The target is a DUF982 domain-containing protein from Rhizobium.

Target sequence (possibly one domain of the protein): MPELSPVPIKEISAQIHGVGGYKTVHTVADLAGILMSNNWPKKAGDPFFQRAIAACLTALEVQGQGEKARKAFVDAARKAGITVLPDDAVRH

Starting nanobody binder, numbered sequentially along the chain: QVQLQESGGGLVQPGGSLRLSCAASGTDVSSSAMGWYRQAPGKERELVASILGDYYPRYAESVEGRFTISRDNVKNTLYLQMNSLKPEDTAMYYCRDLTKGSWGQGTQVTVSS

Predicted structure:
Amino acid sequence: MPELSPVPIKEISAQIHGVGGYKTVHTVADLAGILMSNNWPKKAGDPFFQRAIAACLTALEVQGQGEKARKAFVDAARKAGITVLPDDAVRH
Amino acid sequence: QVQLQESGGGLVQPGGSLRLSCAASGTDVSSSAMGWYRQAPGKERELVASILGDYYPRYAESVEGRFTISRDNVKNTLYLQMNSLKPEDTAMYYCRDLTKGSWGQGTQVTVSS
């Protein structure tokens, strides 16, 4: 039986509040909160958003697979034009 | 503090229907991952249905096509519509806020053959 809902993830900061407006989170529960917020652009009809929602829900149900949910979140954020750190800050 | 109160359970004949409600406070069902679980006597609690926002409801294979999870954001209430009920659906049904890990106290559903 799942006992813990906030599944840990590697830290991520998402730019959901405009310039300099990052929200830093450490759990799948917080990722789901960002996806569901009014600050998330285009939800309906976006397969990246749907995959991120599904991955977050799966992680919360099984109390694991946080990094899969994080990856799906990053993919959805990039599709939606939301900068995510540190993932987008990698320089070559 | 999350508080979840289930209602709508009862005794029903096979083939019947029930609608369970879960009134929530201390959380917003529109922005939380929510779920229904059930536990039959001598069994482990199992996931029946879950939902995050209005998107992508999920169901246990045993209830697919018969049960529907939904919510009313104005009333801050989660629902489980249970149709075509079978004796094996007999269990205590629990509402859970999956985001915060909180449980309701349960409502009994009994399907008598």

Every structure here was computed, and every statement about binding is a prediction from a modelled interface, not a measurement.

The first step made S50->H in CDR2 of the starting binder, which served as the reference, the best design so far. Binder S50 lay against target L57 and hydrogen-bonded to target E61. Engineered into the reference, the edit loosened predicted binding and was not kept. The variant had no reliable pose. A histidine ring probably needed more room than this site offered, and could not reproduce serine's short reach to E61.

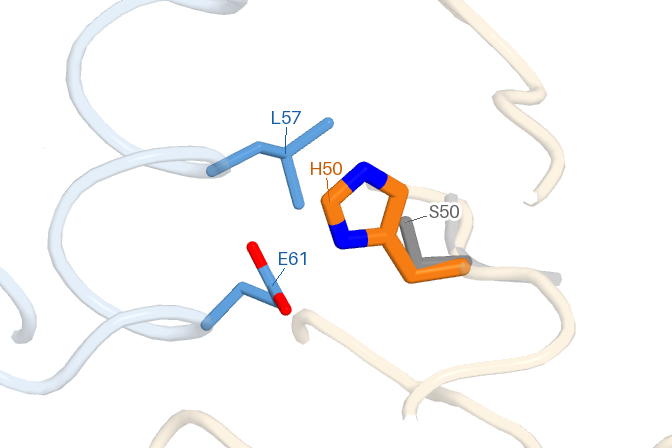
Binder edit S50->H beside target L57 and E61, with the old side chain in gray, the new one in orange and target residues in blue. The close-ups each come from a single predicted structure, whose polar contacts are dashed; the discussion ignores those that don't recur across predictions.

The next edit was G101->N in CDR3, where the glycine only grazed target S5. Predicted binding improved, and the variant became the reference. The asparagine made just a light contact with target L4, so the contacts did not explain the gain. Replacing a flexible glycine may have steadied the loop.

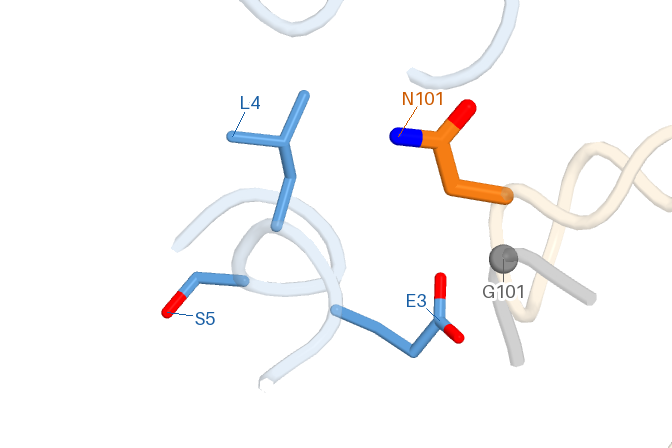
Binder edit G101->N near target E3, L4 and S5.

I51->V + Y56->W changed CDR2 in two places. Binder I51 had brushed target L57, and binder Y56 had rested on target A54. The variant was predicted to preserve affinity, and the reference stayed as it was. Valine kept the faint contact with L57, while tryptophan found no consistent partner on the target. Both edits kept the character of the old side chain, which may be why the pair was tolerated.

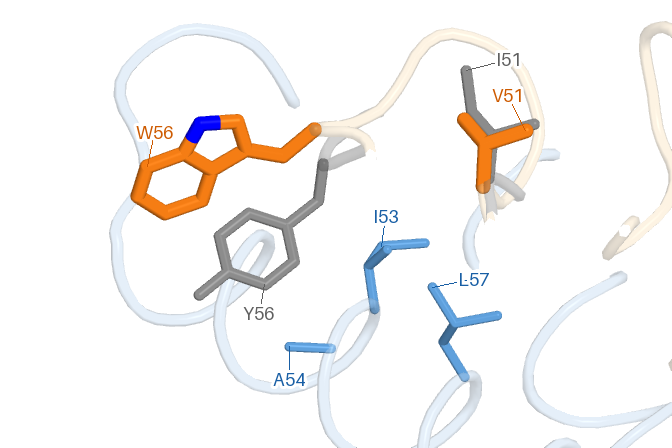
Binder edits I51->V + Y56->W with target I53, A54 and L57.

R58->F replaced a CDR2 arginine that lay against target L57, hydrogen-bonded to T58 and the backbone of A54, and formed a salt bridge with E61. Introduced into the reference, it loosened modelled binding sharply and was dropped. No dependable pose emerged. Phenylalanine can cover a leucine, but it has neither a charge nor hydrogen-bond donors, so the loss of arginine's polar network was the likely cause.

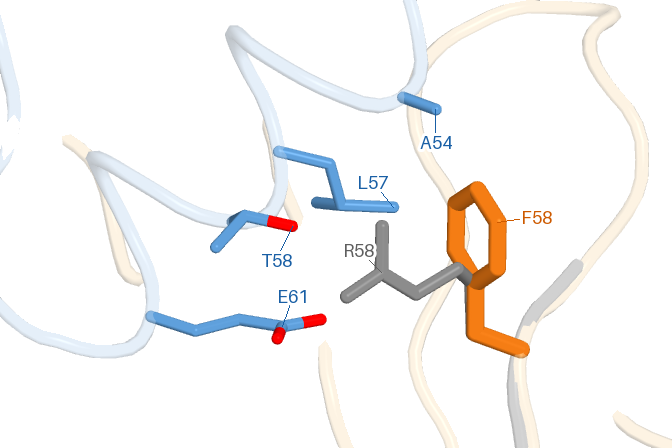
Binder edit R58->F, overlaid on the earlier design's pose, with target A54, L57, T58 and E61.

Y56->W was then tried alone, again replacing the binder tyrosine that sat on target A54. Predicted binding held, and the reference was unchanged. This time the tryptophan settled against target F49 and I53. These hydrophobic residues suit an indole ring, but the exchange of one contact site for another apparently brought no net benefit.

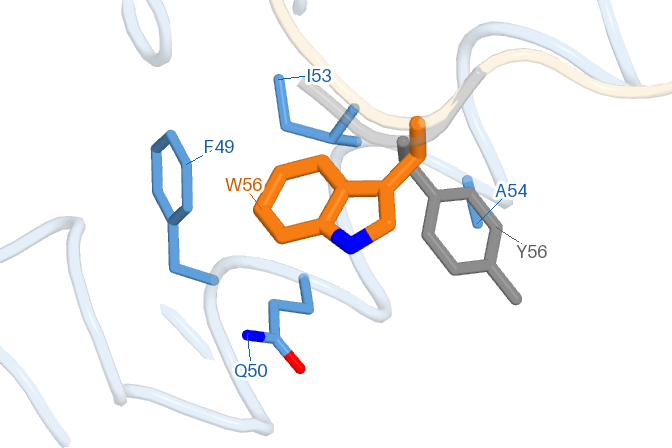
Binder edit Y56->W with target F49, Q50, I53 and A54.

S50->F returned to the binder serine that touched target L57 and E61 and hydrogen-bonded to the latter. The variant was predicted to lower affinity greatly and was discarded. It could not be placed on the target with confidence. As with histidine, a ring probably crowded the site, and this one offered no polar group at all to the glutamate.

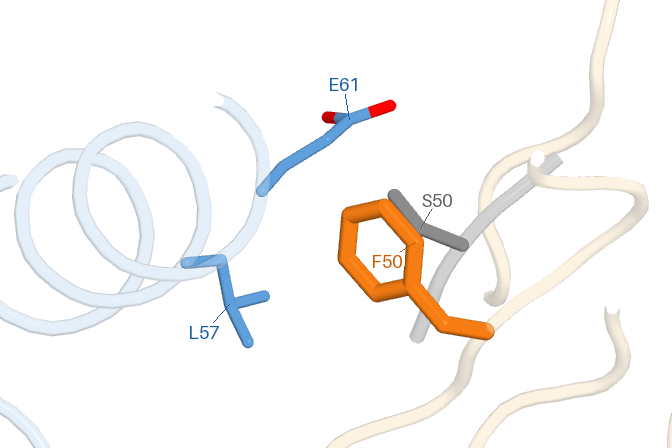
Binder edit S50->F with target L57 and E61.

L98->W enlarged a CDR3 leucine that nestled against target L60 and E61. Built into the reference, the edit loosened predicted binding and was not carried forward. Tryptophan touched the same two target residues, but binder S50 lost its contact with target L57. The larger ring seems to have disturbed the neighbouring fit without gaining a new partner.

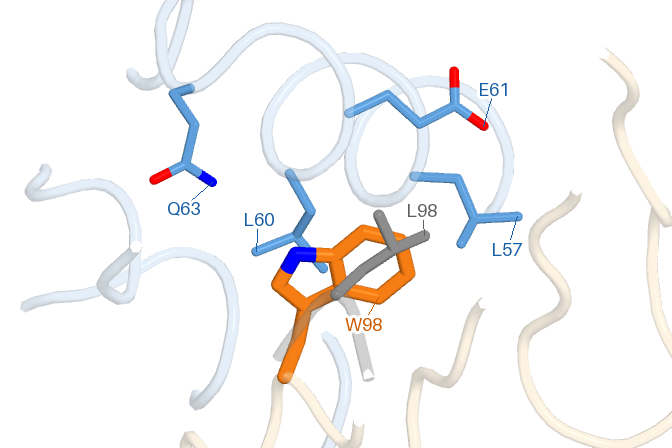
Binder edit L98->W with target L57, L60, E61 and Q63.

The following step combined A33->F + Y56->L. Binder A33, in CDR1, had lightly touched target L57 and L60, and binder Y56 had leaned on target A54. Predicted binding worsened greatly, so the reference stood. The model gave no trustworthy pose. A phenylalanine may not have fitted where an alanine already reached the target helix, but neither edit was tested alone and the leucine could have contributed.

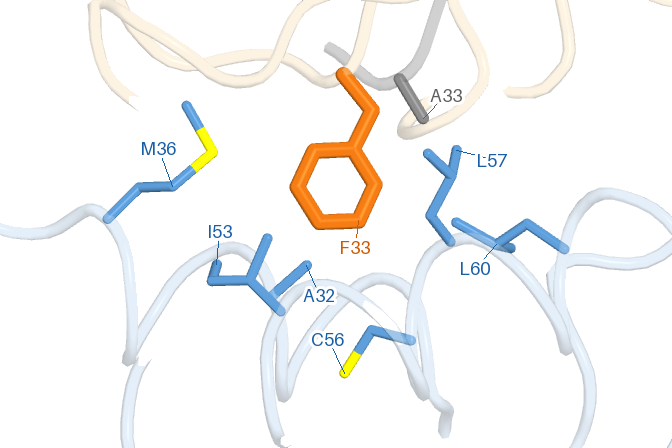
Binder edit A33->F with target A32, M36, I53, C56, L57 and L60.

R58->N + L98->Q put polar amides at two contact positions. Binder R58 had engaged target A54, L57, T58 and E61, and binder L98 had lain on target L60 and E61. The variant was classed as affinity-lowering in the prediction and was set aside. Its pose was uncertain. Asparagine lacks arginine's length and charge, and glutamine is a poorer match than leucine for a hydrophobic neighbour, so either edit or both could have been responsible.

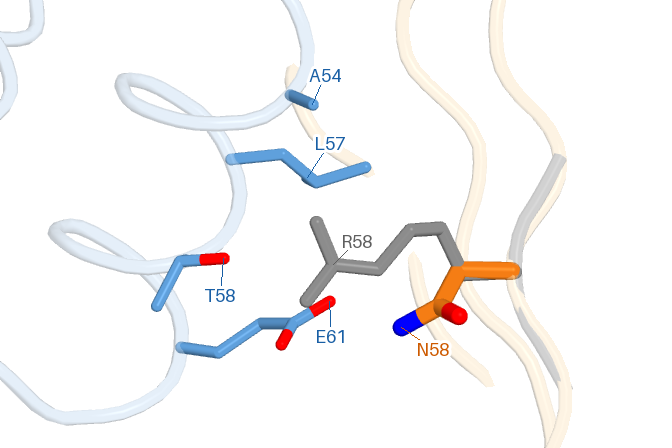
Binder edit R58->N, overlaid on the earlier design's pose, with target A54, L57, T58 and E61.

T99->N altered a CDR3 threonine that, in the current reference, only skimmed target P6, A29 and L60. The edit tightened predicted binding, and this variant became the new reference. Asparagine sat firmly against target A29, and binder framework residue Y37 gained a hydrogen bond to the backbone of target E61. Losing threonine's branch next to the backbone may have let the binder seat more closely.

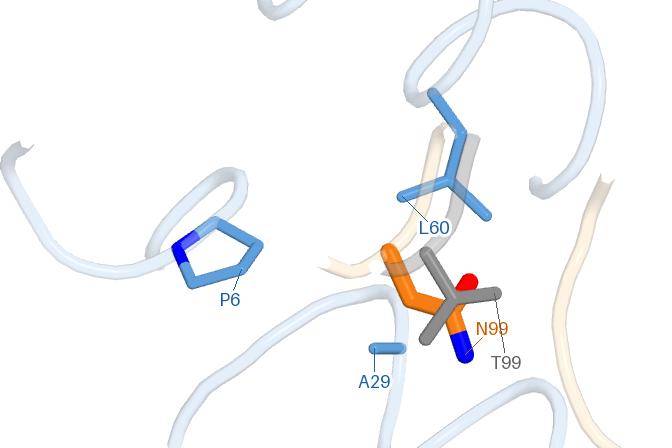
Binder edit T99->N with target P6, A29 and L60.

S50->G + Y55->L came next, both in CDR2. Binder S50 had supplied its hydrogen bond to target E61 and its contact with L57, while binder Y55 had rested on target M36. Modelled binding worsened greatly, and the pair was rejected. No convincing pose was found. Glycine removed the hydroxyl that bonded to E61, which would fit the other losses at position 50, though the part played by Y55->L could not be separated out.

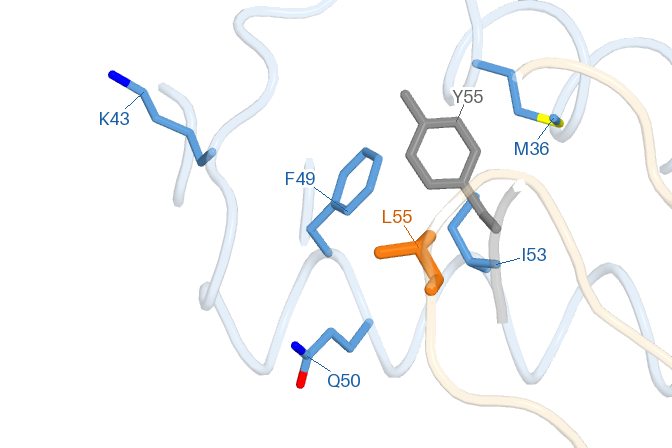
Binder edit Y55->L with target M36, K43, F49, Q50 and I53.

R96->Y replaced a CDR3 arginine that hydrogen-bonded to the backbone of target E61. The variant was predicted to be strongly affinity-lowering and was not retained. It had no well-defined pose. A long, flexible arginine can deliver a donor to a backbone carbonyl, and the rigid tyrosine probably could not reach the same spot.

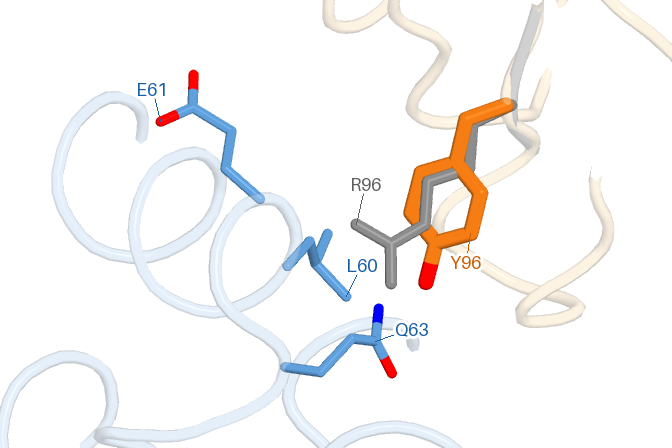
Binder edit R96->Y, overlaid on the earlier design's pose, with target L60, E61 and Q63.

G53->S + N99->T added a side chain in CDR2 and restored the original residue in CDR3. Binder G53 had grazed target M36, and binder N99 had sat against target A29. Engineered into the reference, the pair loosened predicted binding and was dropped. Serine contacted target M36 and I53, while binder Y55 shifted from target M36 to A44. Threonine went back to its faint contacts with target P6, A29 and L60. Undoing the earlier gain at position 99 was a plausible cause, but the serine's own effect remained unclear.

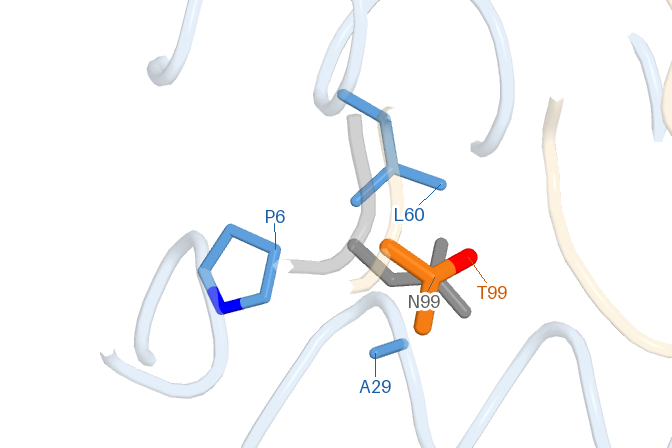
Binder edit N99->T with target P6, A29 and L60.

I51->D put a charge on a CDR2 position that made only marginal contact with target L57. Predicted binding worsened greatly, and the reference was kept. The variant gave no reliable pose. So slight a contact could hardly explain the loss. This position usually points into a nanobody's core, where the valine tried earlier would fit but an aspartate could unsettle the strand carrying S50 and L52.

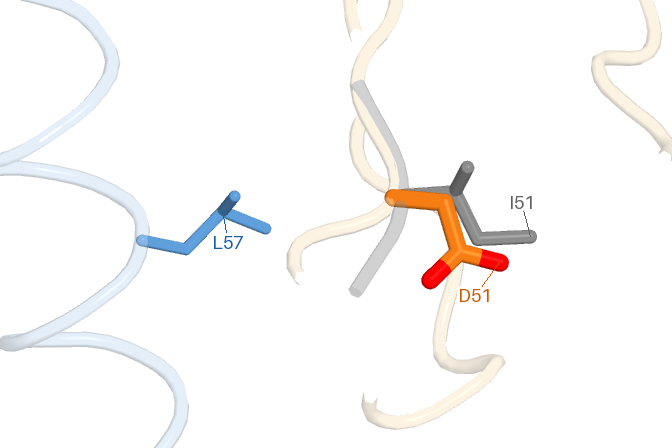
Binder edit I51->D, overlaid on the earlier design's pose, with target L57.

R58->S shortened the binder arginine that bonded to target A54, T58 and E61 and lay along L57. The variant was predicted to lower affinity greatly and was discarded. Serine kept only a glancing contact with L57, and the salt bridge and both hydrogen bonds were gone. Aromatic, amide and small polar replacements had now all appeared in poorer designs, which suggested that the site needed arginine's reach and charge.

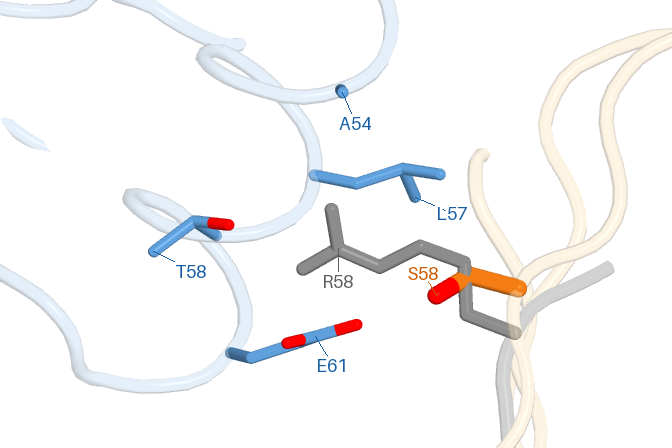
Binder edit R58->S with target A54, L57, T58 and E61.

Y55->Q + Y56->W changed the adjacent CDR2 tyrosines. In the reference, binder Y55 lay on target M36, and binder Y56 just brushed target Q50. Together the edits tightened predicted binding, and the variant became the reference. Glutamine made no lasting target contact, while tryptophan covered target M36, F49 and I53. Since Y56->W alone had been neutral in an earlier reference, removing the neighbouring ring may have let the indole take over M36 and span the whole hydrophobic patch. Y55->Q was never tested alone, so the gain belonged to the pair.

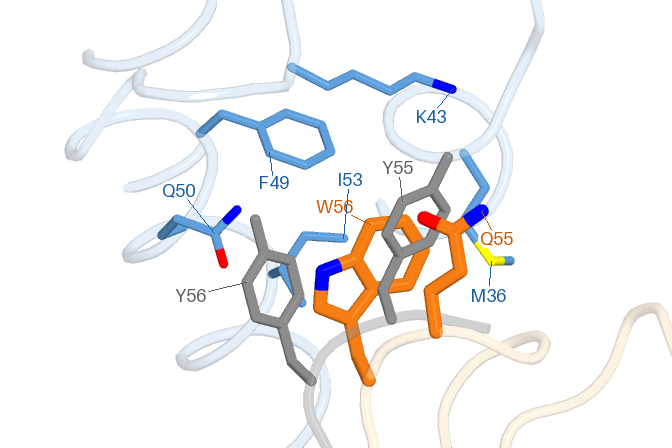
Binder edits Y55->Q + Y56->W with target M36, K43, F49, Q50 and I53.

N101->L swapped out the CDR3 asparagine, which by now rested against target Q63. Predicted binding worsened, and the edit was not kept. Leucine touched target L4 and P6 as well as Q63, but binder R96 lost its hydrogen bond to the backbone of target E61. The added hydrophobic contact may have pulled CDR3 away from a more valuable polar one.

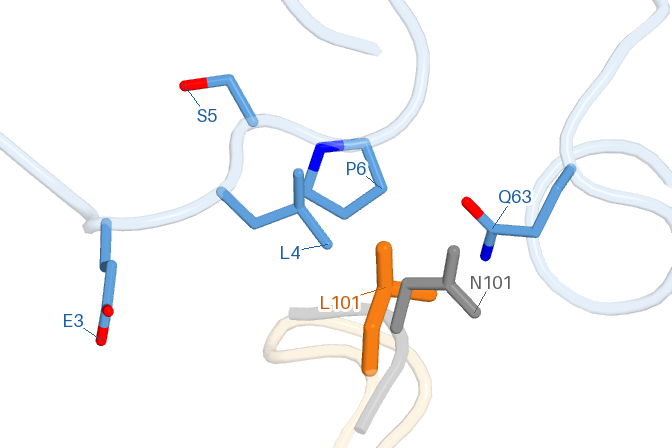
Binder edit N101->L with target E3, L4, S5, P6 and Q63.

The best design overall carried Y55->Q + Y56->W + T99->N + G101->N. It was predicted to bind far better than the starting nanobody, although confidence in its modelled interface was only moderate.

Final binder sequence: QVQLQESGGGLVQPGGSLRLSCAASGTDVSSSAMGWYRQAPGKERELVASILGDQWPRYAESVEGRFTISRDNVKNTLYLQMNSLKPEDTAMYYCRDLNKNSWGQGTQVTVSS

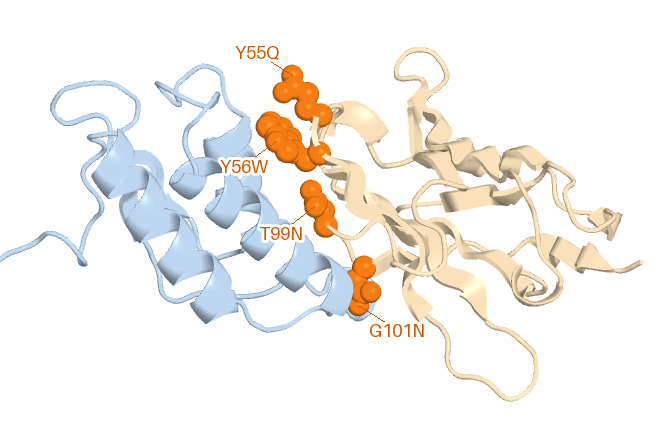
The whole final complex, with the target in pale blue, the binder in pale orange and the side chains that differ from the start as orange spheres.

The predictions favored a binder organized around the target helix bearing L57 and E61. Binder R58 supplied a long, positive side chain for target E61, T58 and the backbone of A54, and binder S50 a small hydroxyl for E61. Binder R96 and Y37 bonded to the backbone of that glutamate, with binder L47 and L98 alongside it. The target's hydrophobic surface suited binder L52 against A32, M36, I53 and L57, and binder W56, accompanied by Q55, against M36, F49 and I53. In CDR3, the predictions preferred leucine to tryptophan at 98, and asparagine at 99 and 101, facing target A29 and Q63. They disfavored replacing either arginine, placing a ring at binder position 50 or a charge at 51, and possibly adding bulk at 33. Extra hydrophobic contact was not favored when it came at the expense of a hydrogen bond to target E61.